Side-chain replacements in a nanobody directed at a RES domain-containing protein

The target is a RES domain-containing protein from a hydrothermal vent metagenome.

Target sequence: MNDYYYHRASPLEAGFFESDVSLKDLSENKSKASQVYLPEPVHLKLLDDIDYQSLEDILFTPLSLIRNDVLNSLLSINLYQTQFLPVDIEQDERFSEDYFILYNYNMIPSKEAIVQTEKDSNTVNKKINWDNLAKRPLDQRMLFYIENEPNITIVHQSIKEIFNEAEIEWDFIKMT

Starting nanobody, numbered sequentially along the chain: EVQLVESGGGLVQAGGSLRLSCVASGITIKDRDLAWYRQPPGNERDWVATITPRKTYSADSVKGRFTVSRDNAKNTLYLQMNSLEPEDTATYYCWDFEDYIWGQGTLVTVSS

Here is the predicted structure of the unmutated complex.
Amino acid sequence: MNDYYYHRASPLEAGFFESDVSLKDLSENKSKASQVYLPEPVHLKLLDDIDYQSLEDILFTPLSLIRNDVLNSLLSINLYQTQFLPVDIEQDERFSEDYFILYNYNMIPSKEAIVQTEKDSNTVNKKINWDNLAKRPLDQRMLFYIENEPNITIVHQSIKEIFNEAEIEWDFIKMT
Amino acid sequence: EVQLVESGGGLVQAGGSLRLSCVASGITIKDRDLAWYRQPPGNERDWVATITPRKTYSADSVKGRFTVSRDNAKNTLYLQMNSLEPEDTATYYCWDFEDYIWGQGTLVTVSS
Repeated sequence: MNDYYYHRASPLEAGFFESDVSLKDLSENKSKASQVYLPEPVHLKLLDDIDYQSLEDILFTPLSLIRNDVLNSLLSINLYQTQFLPVDIEQDERFSEDYFILYNYNMIPSKEAIVQTEKDSNTVNKKINWDNLAKRPLDQRMLFYIENEPNITIVHQSIKEIFNEAEIEWDFIKMT
Repeated sequence: EVQLVESGGGLVQAGGSLRLSCVASGITIKDRDLAWYRQPPGNERDWVATITPRKTYSADSVKGRFTVSRDNAKNTLYLQMNSLEPEDTATYYCWDFEDYIWGQGTLVTVSS
């Protein structure tokens, strides 16, 4: 059985960090399903009124900010089309290197992932074609998004199981 | 069977306001994550706003102008759009994260 989940996460622009051109560039590359080449860590400046301890293991959409212990849990598997980008977080002249951007550019085309259904003459619904997705090797459907929907990260149950064994609690909602 | 039906679109002048509605059937929206997306003519679908049981989120391009809300008694999701700009011209869709289902959309045209 292949269960899939979305991770309930805030949009990256949710007001934790000052605006950064690097984040805009990364979001654009993800929308194009492109890998990135960064010679330096991504620099993020945390807003003064945000408690650094509140960052925890936070998964944002379309870009994910994860702590080192979450990264370590994922190193046991090969995540298809995923990069871990080092991050420097600055607040009030203090710096932290505890975080990475989980940059997933594993886009599944709409023609493969989506089936349209008609309910009546005026309504057309779209939904995920789970049976067709299951034809992919598992490593290519562990962590992905669907074409034109980079803000909706979909996670296979195998990732959820890894986090459960590592006692990492993310807010997963089962998809149907 | 889950169904989402959008309405409330139309022609409006820049600076104007509209309220979009999305009536759901086959699900109860009270404890669901729901969103509005839009597709400008000839372009890809863009995220607009999300409502969860605990809080709401909006794209930077609409923050402060658009507000997502729900009426559980009517099983209806709303998008209040204020200070409309020509760049807001698009077909607007409501979306259900759990079932990954879209409505058919409602067209909003903002004239300058």

Every structure and every effect on binding described here is predicted by computation, not measured.

1. The first mutant has valine in place of Ile29 in CDR1 and glutamine in place of Thr52 in CDR2. It is a better predicted binder than the starting nanobody and becomes the working design. The starting sequence cannot be placed reliably on the target, whereas in the mutant Gln52 lies against target Arg8 and Val29 makes no consistent contact. Glutamine's longer reach may help, but this pair cannot separate the two replacements.

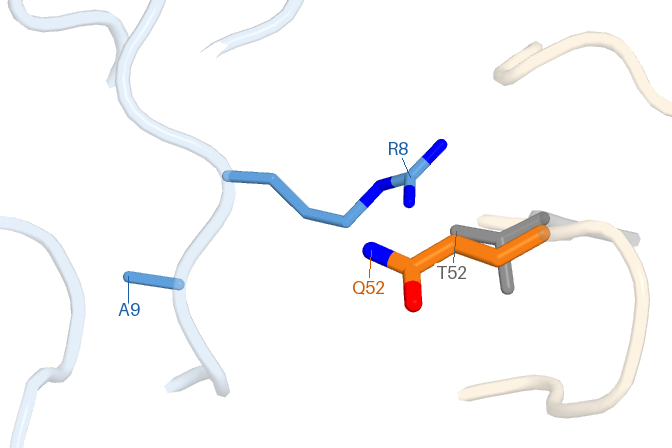
Glutamine in place of Thr52 beside target Arg8 and Ala9, with the old side chain gray, the new one orange and target residues blue. These views use one predicted model apiece and draw its polar contacts as dashes; a bond that most other predictions lack is treated as absent in the text.

2. Tryptophan in place of Asp33, in CDR1, gives a far poorer predicted binder and is not kept. Asp33 forms a salt bridge with target Arg8, and both rests against and hydrogen-bonds to target Tyr6. The mutant has no dependable binding mode, plausibly because a large neutral ring cannot reproduce the carboxylate's interactions.

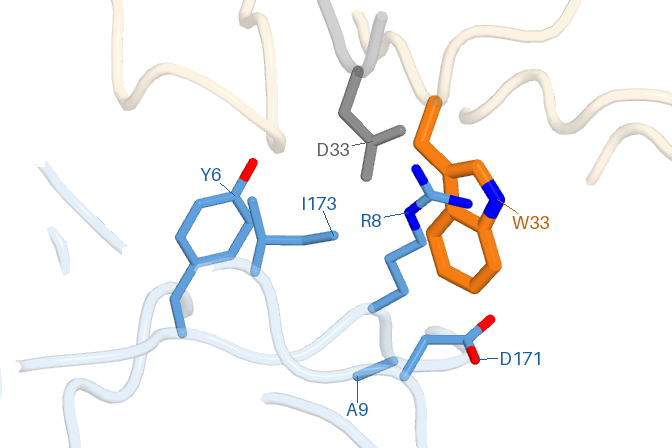
Tryptophan in place of Asp33, with target Tyr6, Arg8 and Ala9.

3. With glycine in place of Asp33 and valine in place of Tyr57 in CDR2, the nanobody is a much poorer predicted binder, and both replacements are dropped. Glycine has no side chain to offer target Tyr6 and Arg8, and valine lacks the ring that Tyr57 lays against target Pro11. Either loss could explain why the complex becomes uncertain.

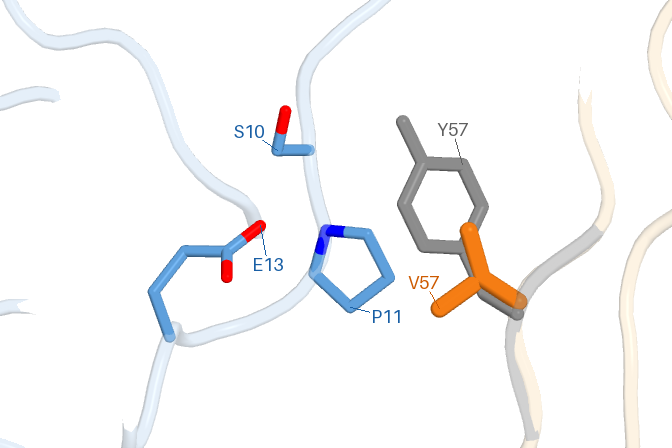
Valine in place of Tyr57, overlaid on the earlier design's pose, with target Ser10, Pro11 and Glu13.

4. Glutamate in place of Tyr57 makes a far poorer predicted binder, leaving the working design unchanged. No reliable arrangement of the two proteins emerges. Proline rings stack well on aromatic faces, so a flexible, charged side chain is probably a poor partner for target Pro11.

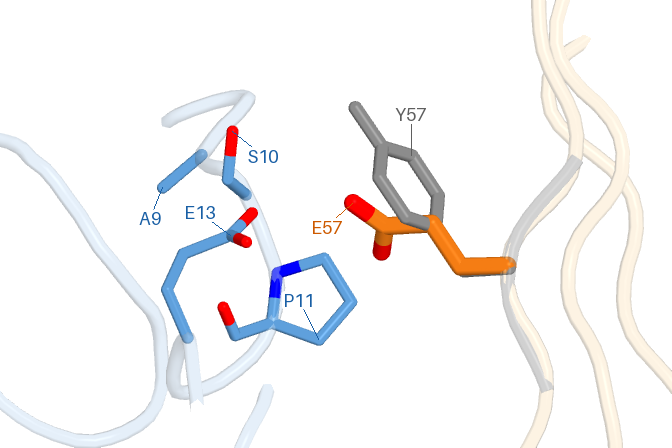
Glutamate in place of Tyr57, overlaid on the earlier design's pose, with target Ser10, Pro11 and Glu13.

5. The mutant with glutamate in place of Asp33 is a much poorer predicted binder and is set aside. It retains the negative charge and adds only a methylene group, yet its position on the target is unresolved. Charge alone thus seems insufficient: the carboxylate may need aspartate's exact reach to engage target Tyr6 and Arg8 together.

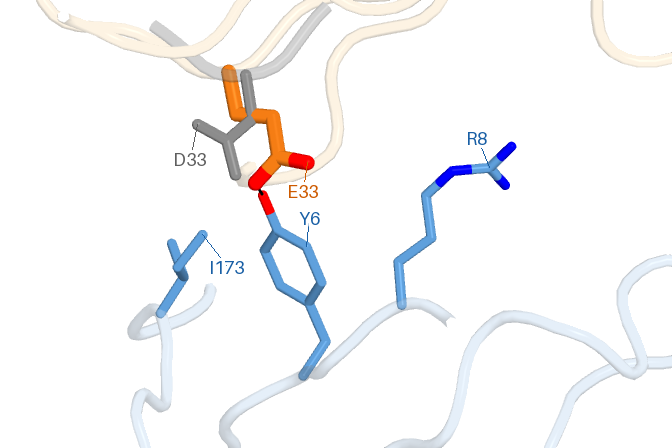
Glutamate in place of Asp33, with target Tyr6, Arg8 and Ile173.

6. Serine in place of Asp33 yields a far poorer predicted binder, so aspartate stays. Serine is small and can hydrogen-bond, but it cannot form the salt bridge with target Arg8, and the mutant finds no convincing fit. Taken with glutamate, this suggests that both length and charge matter.

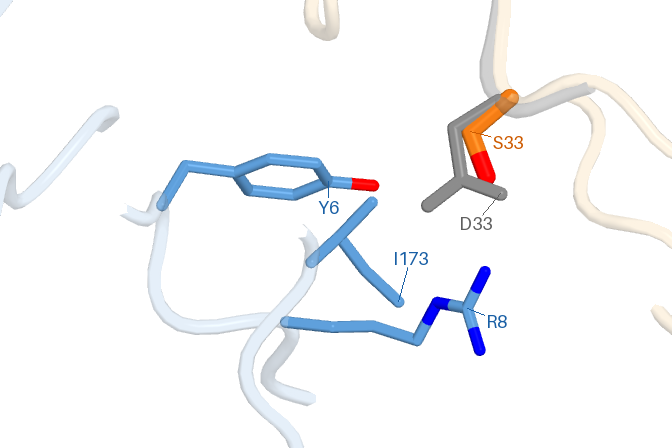
Serine in place of Asp33, overlaid on the earlier design's pose, with target Tyr6, Arg8 and Ile173.

7. In CDR3, lysine in place of Tyr100 produces a much poorer predicted binder and is not carried forward. Tyr100 nestles among target Ile114, Ile128, Ile146, Ile152 and Met175, while the mutant cannot be positioned with confidence. Burying a positive charge among these hydrophobic side chains would be costly, as would losing the ring's broad surface.

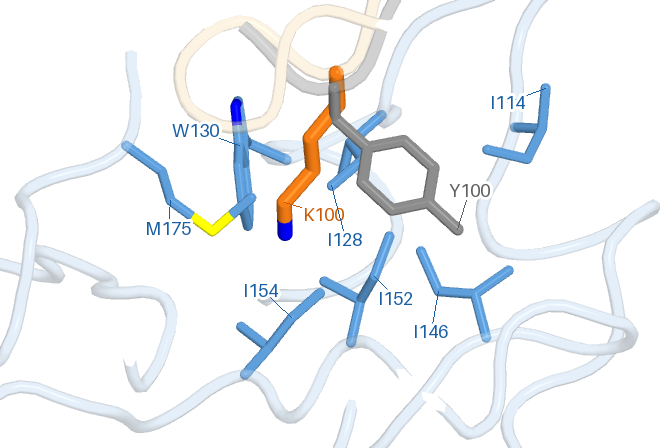
Lysine in place of Tyr100, overlaid on the earlier design's pose, with target Ile114, Ile128, Ile146, Ile152 and Met175.

8. With phenylalanine in place of Tyr100, the mutant is a far better predicted binder and becomes the working design. The ring still meets target Ile128, Ile146, Ile152 and Met175, leaving Ile114 and reaching Glu149. Elsewhere, nanobody Tyr37, Trp47 and Pro53 gain contact with target Pro150, Glu13 and Arg8, respectively, and nanobody Arg45 is no longer near the like charge of target Lys126. Removing the hydroxyl probably suits the nonpolar pocket and lets the whole nanobody settle more snugly.

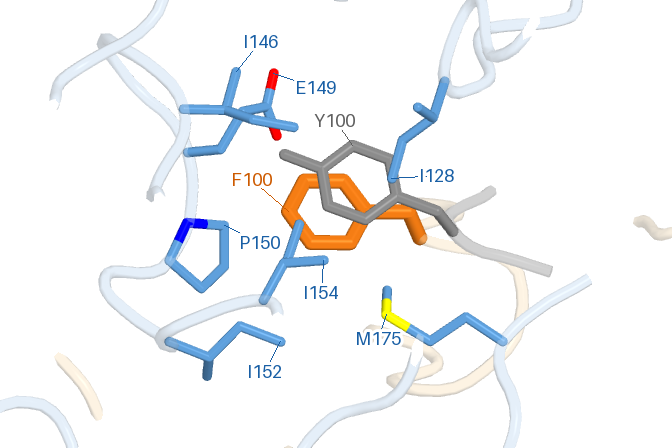
Phenylalanine in place of Tyr100, with target Ile128, Ile146, Glu149, Ile152 and Met175.

9. Arginine in place of Tyr57 results in a far poorer predicted binder and is discarded. In the working design, Tyr57 now hydrogen-bonds to target Ser10 and lies against both Ser10 and Pro11. The mutant lacks a well-defined binding mode. Since either charge fares badly here, the likely need is for tyrosine's ring, perhaps with its hydroxyl.

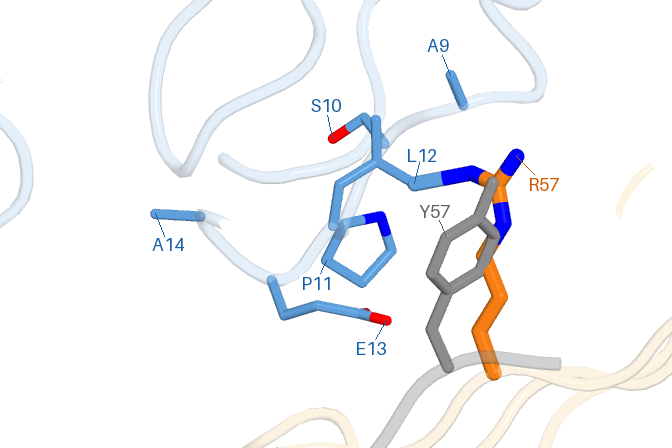
Arginine in place of Tyr57, with target Ser10, Pro11, Glu13 and Ala14.

10. Alanine in place of Thr50, in CDR2, makes the nanobody a much poorer predicted binder, and threonine is retained. Thr50 only grazes target Pro11, and Ala50 has no lasting contact, but the effects spread. Nanobody Tyr37 and Trp95 leave target Pro150, Pro53 leaves target Arg8, and Arg45 again approaches target Lys126. New contacts from nanobody Gln3 to target Lys119 and from the Leu4 backbone to target Asn125 apparently do not compensate. Thr50 may support neighbouring side chains that set the nanobody's orientation.

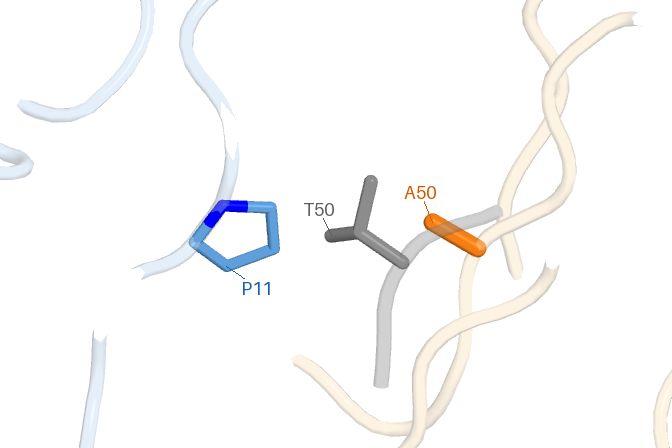
Alanine in place of Thr50, with target Pro11.

11. This mutant carries asparagine in place of Gln52 and, in CDR3, leucine in place of Ile101. It is a far poorer predicted binder, and neither replacement is kept. Gln52 rests on target Arg8 and hydrogen-bonds to the backbone of Ala9, whereas the shorter Asn52 merely brushes Arg8. Leu101, like isoleucine, makes only glancing contact with target Lys126. Nanobody Tyr37, Trp95 and Trp102 all lose target Pro150, while Trp102 gains contact with target Glu149 and Arg45 forms a salt bridge with it. The shortened amide is a plausible cause, though leucine may contribute.

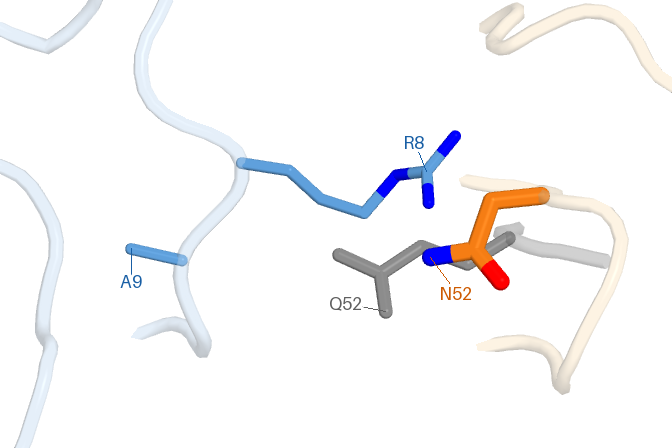
Asparagine in place of Gln52, with target Arg8 and Ala9.

12. Histidine in place of Asp31, in CDR1, gives a much poorer predicted binder and is not adopted. Asp31 has only marginal contact with target Arg8, yet the mutant cannot be placed reliably. The contacts do not explain so large an effect, although a negative charge near the arginine may matter.

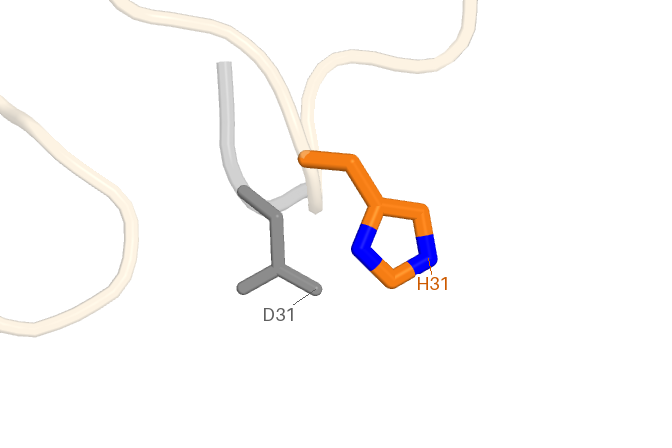
Histidine in place of Asp31, with no target residue close enough to be drawn.

13. Threonine in place of Gln52 restores the starting residue and makes a far poorer predicted binder, so glutamine remains. The complex becomes uncertain even with Val29 and Phe100 present, which shows that Gln52 matters in its own right in this design. Threonine, like asparagine, is probably too short to lie along target Arg8 and reach the Ala9 backbone.

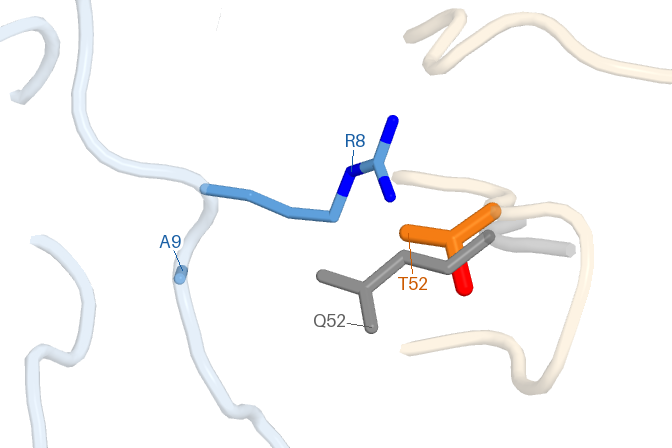
Threonine in place of Gln52, with target Arg8 and Ala9.

14. Phenylalanine in place of Asp33 leaves the nanobody a much poorer predicted binder and is dropped. Asp33 now rests against both target Tyr6 and Arg8, alongside its hydrogen bond and salt bridge. An aromatic ring could in principle stack with either residue, but no dependable complex forms, suggesting that the polar interactions are what this site requires.

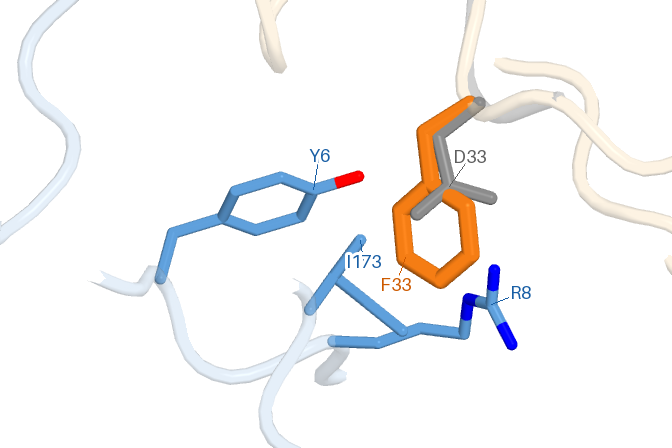
Phenylalanine in place of Asp33, overlaid on the earlier design's pose, with target Tyr6, Arg8 and Ile173.

15. With threonine in place of Asp99, in CDR3, the mutant is a better predicted binder and becomes the working design. Asp99 hydrogen-bonds to target Thr176, whereas Thr99 only lightly touches target Ile128 and Thr176. The adjacent Phe100, however, now also reaches target Ile154. A neutral residue beside the hydrophobic pocket may let the ring seat more fully, outweighing the lost hydrogen bond.

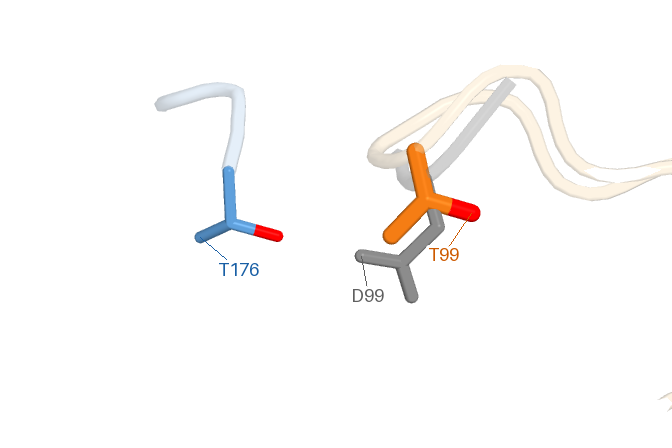
Threonine in place of Asp99, with target Thr176.

16. Glutamate in place of Asp33, combined with alanine in place of Phe100, gives a far poorer predicted binder, and the working design stands. The mutant has no reliable placement. It alters the partner of target Tyr6 and Arg8 and removes the ring that fills the pocket around target Ile146 and Ile152. Alanine probably leaves a cavity, but glutamate alone was already damaging in mutant 5, so alanine's share is unknown.

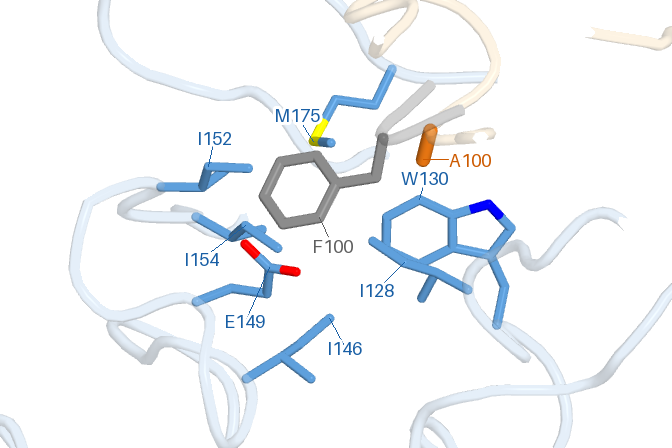
Alanine in place of Phe100, with target Ile128, Ile146, Ile152, Ile154 and Met175.

The best design overall is mutant 15, which carries Val29, Gln52, Thr99 and Phe100. It is a far better predicted binder than the starting nanobody, and its interface is modelled with confidence.

Its sequence is: EVQLVESGGGLVQAGGSLRLSCVASGITVKDRDLAWYRQPPGNERDWVATIQPRKTYSADSVKGRFTVSRDNAKNTLYLQMNSLEPEDTATYYCWDFETFIWGQGTLVTVSS

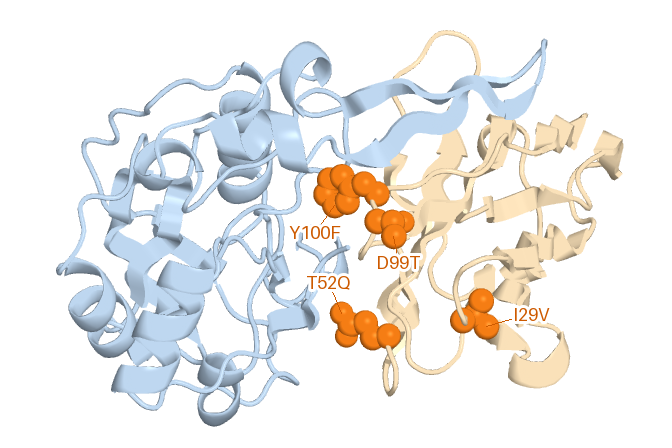
The whole final complex, with the target pale blue, the nanobody pale orange and the side chains that differ from the start as orange spheres.

The predictions favor a binder that engages two regions of this target. The stretch from target Tyr6 to Ala14 calls for precisely sized partners: aspartate at nanobody position 33 for Tyr6 and Arg8, glutamine at 52 for Arg8 and the Ala9 backbone, and tyrosine at 57 for Ser10 and Pro11. The pocket lined by target Ile128, Ile146, Ile152, Ile154 and Met175 is best served by phenylalanine at 100, with threonine preferred to aspartate at 99.

Around these anchors, nanobody Tyr37, Trp95 and Trp102 cover target Pro150, Trp47 meets target Pro11 and Glu13, and Phe97 spans target Tyr6 and Ile152. Nanobody Glu98 makes a backbone hydrogen bond with target Thr176, and Glu1 pairs with target Lys119. None of these supporting positions was varied, so their preferences are untested.

The predictions argue against a longer or neutral side chain at 33, a shorter one at 52, a charged one at 57, and a hydroxyl or positive charge at 100. They also favor keeping Asp31 and Thr50, which hardly touch the target but whose replacement sharply weakens predicted binding.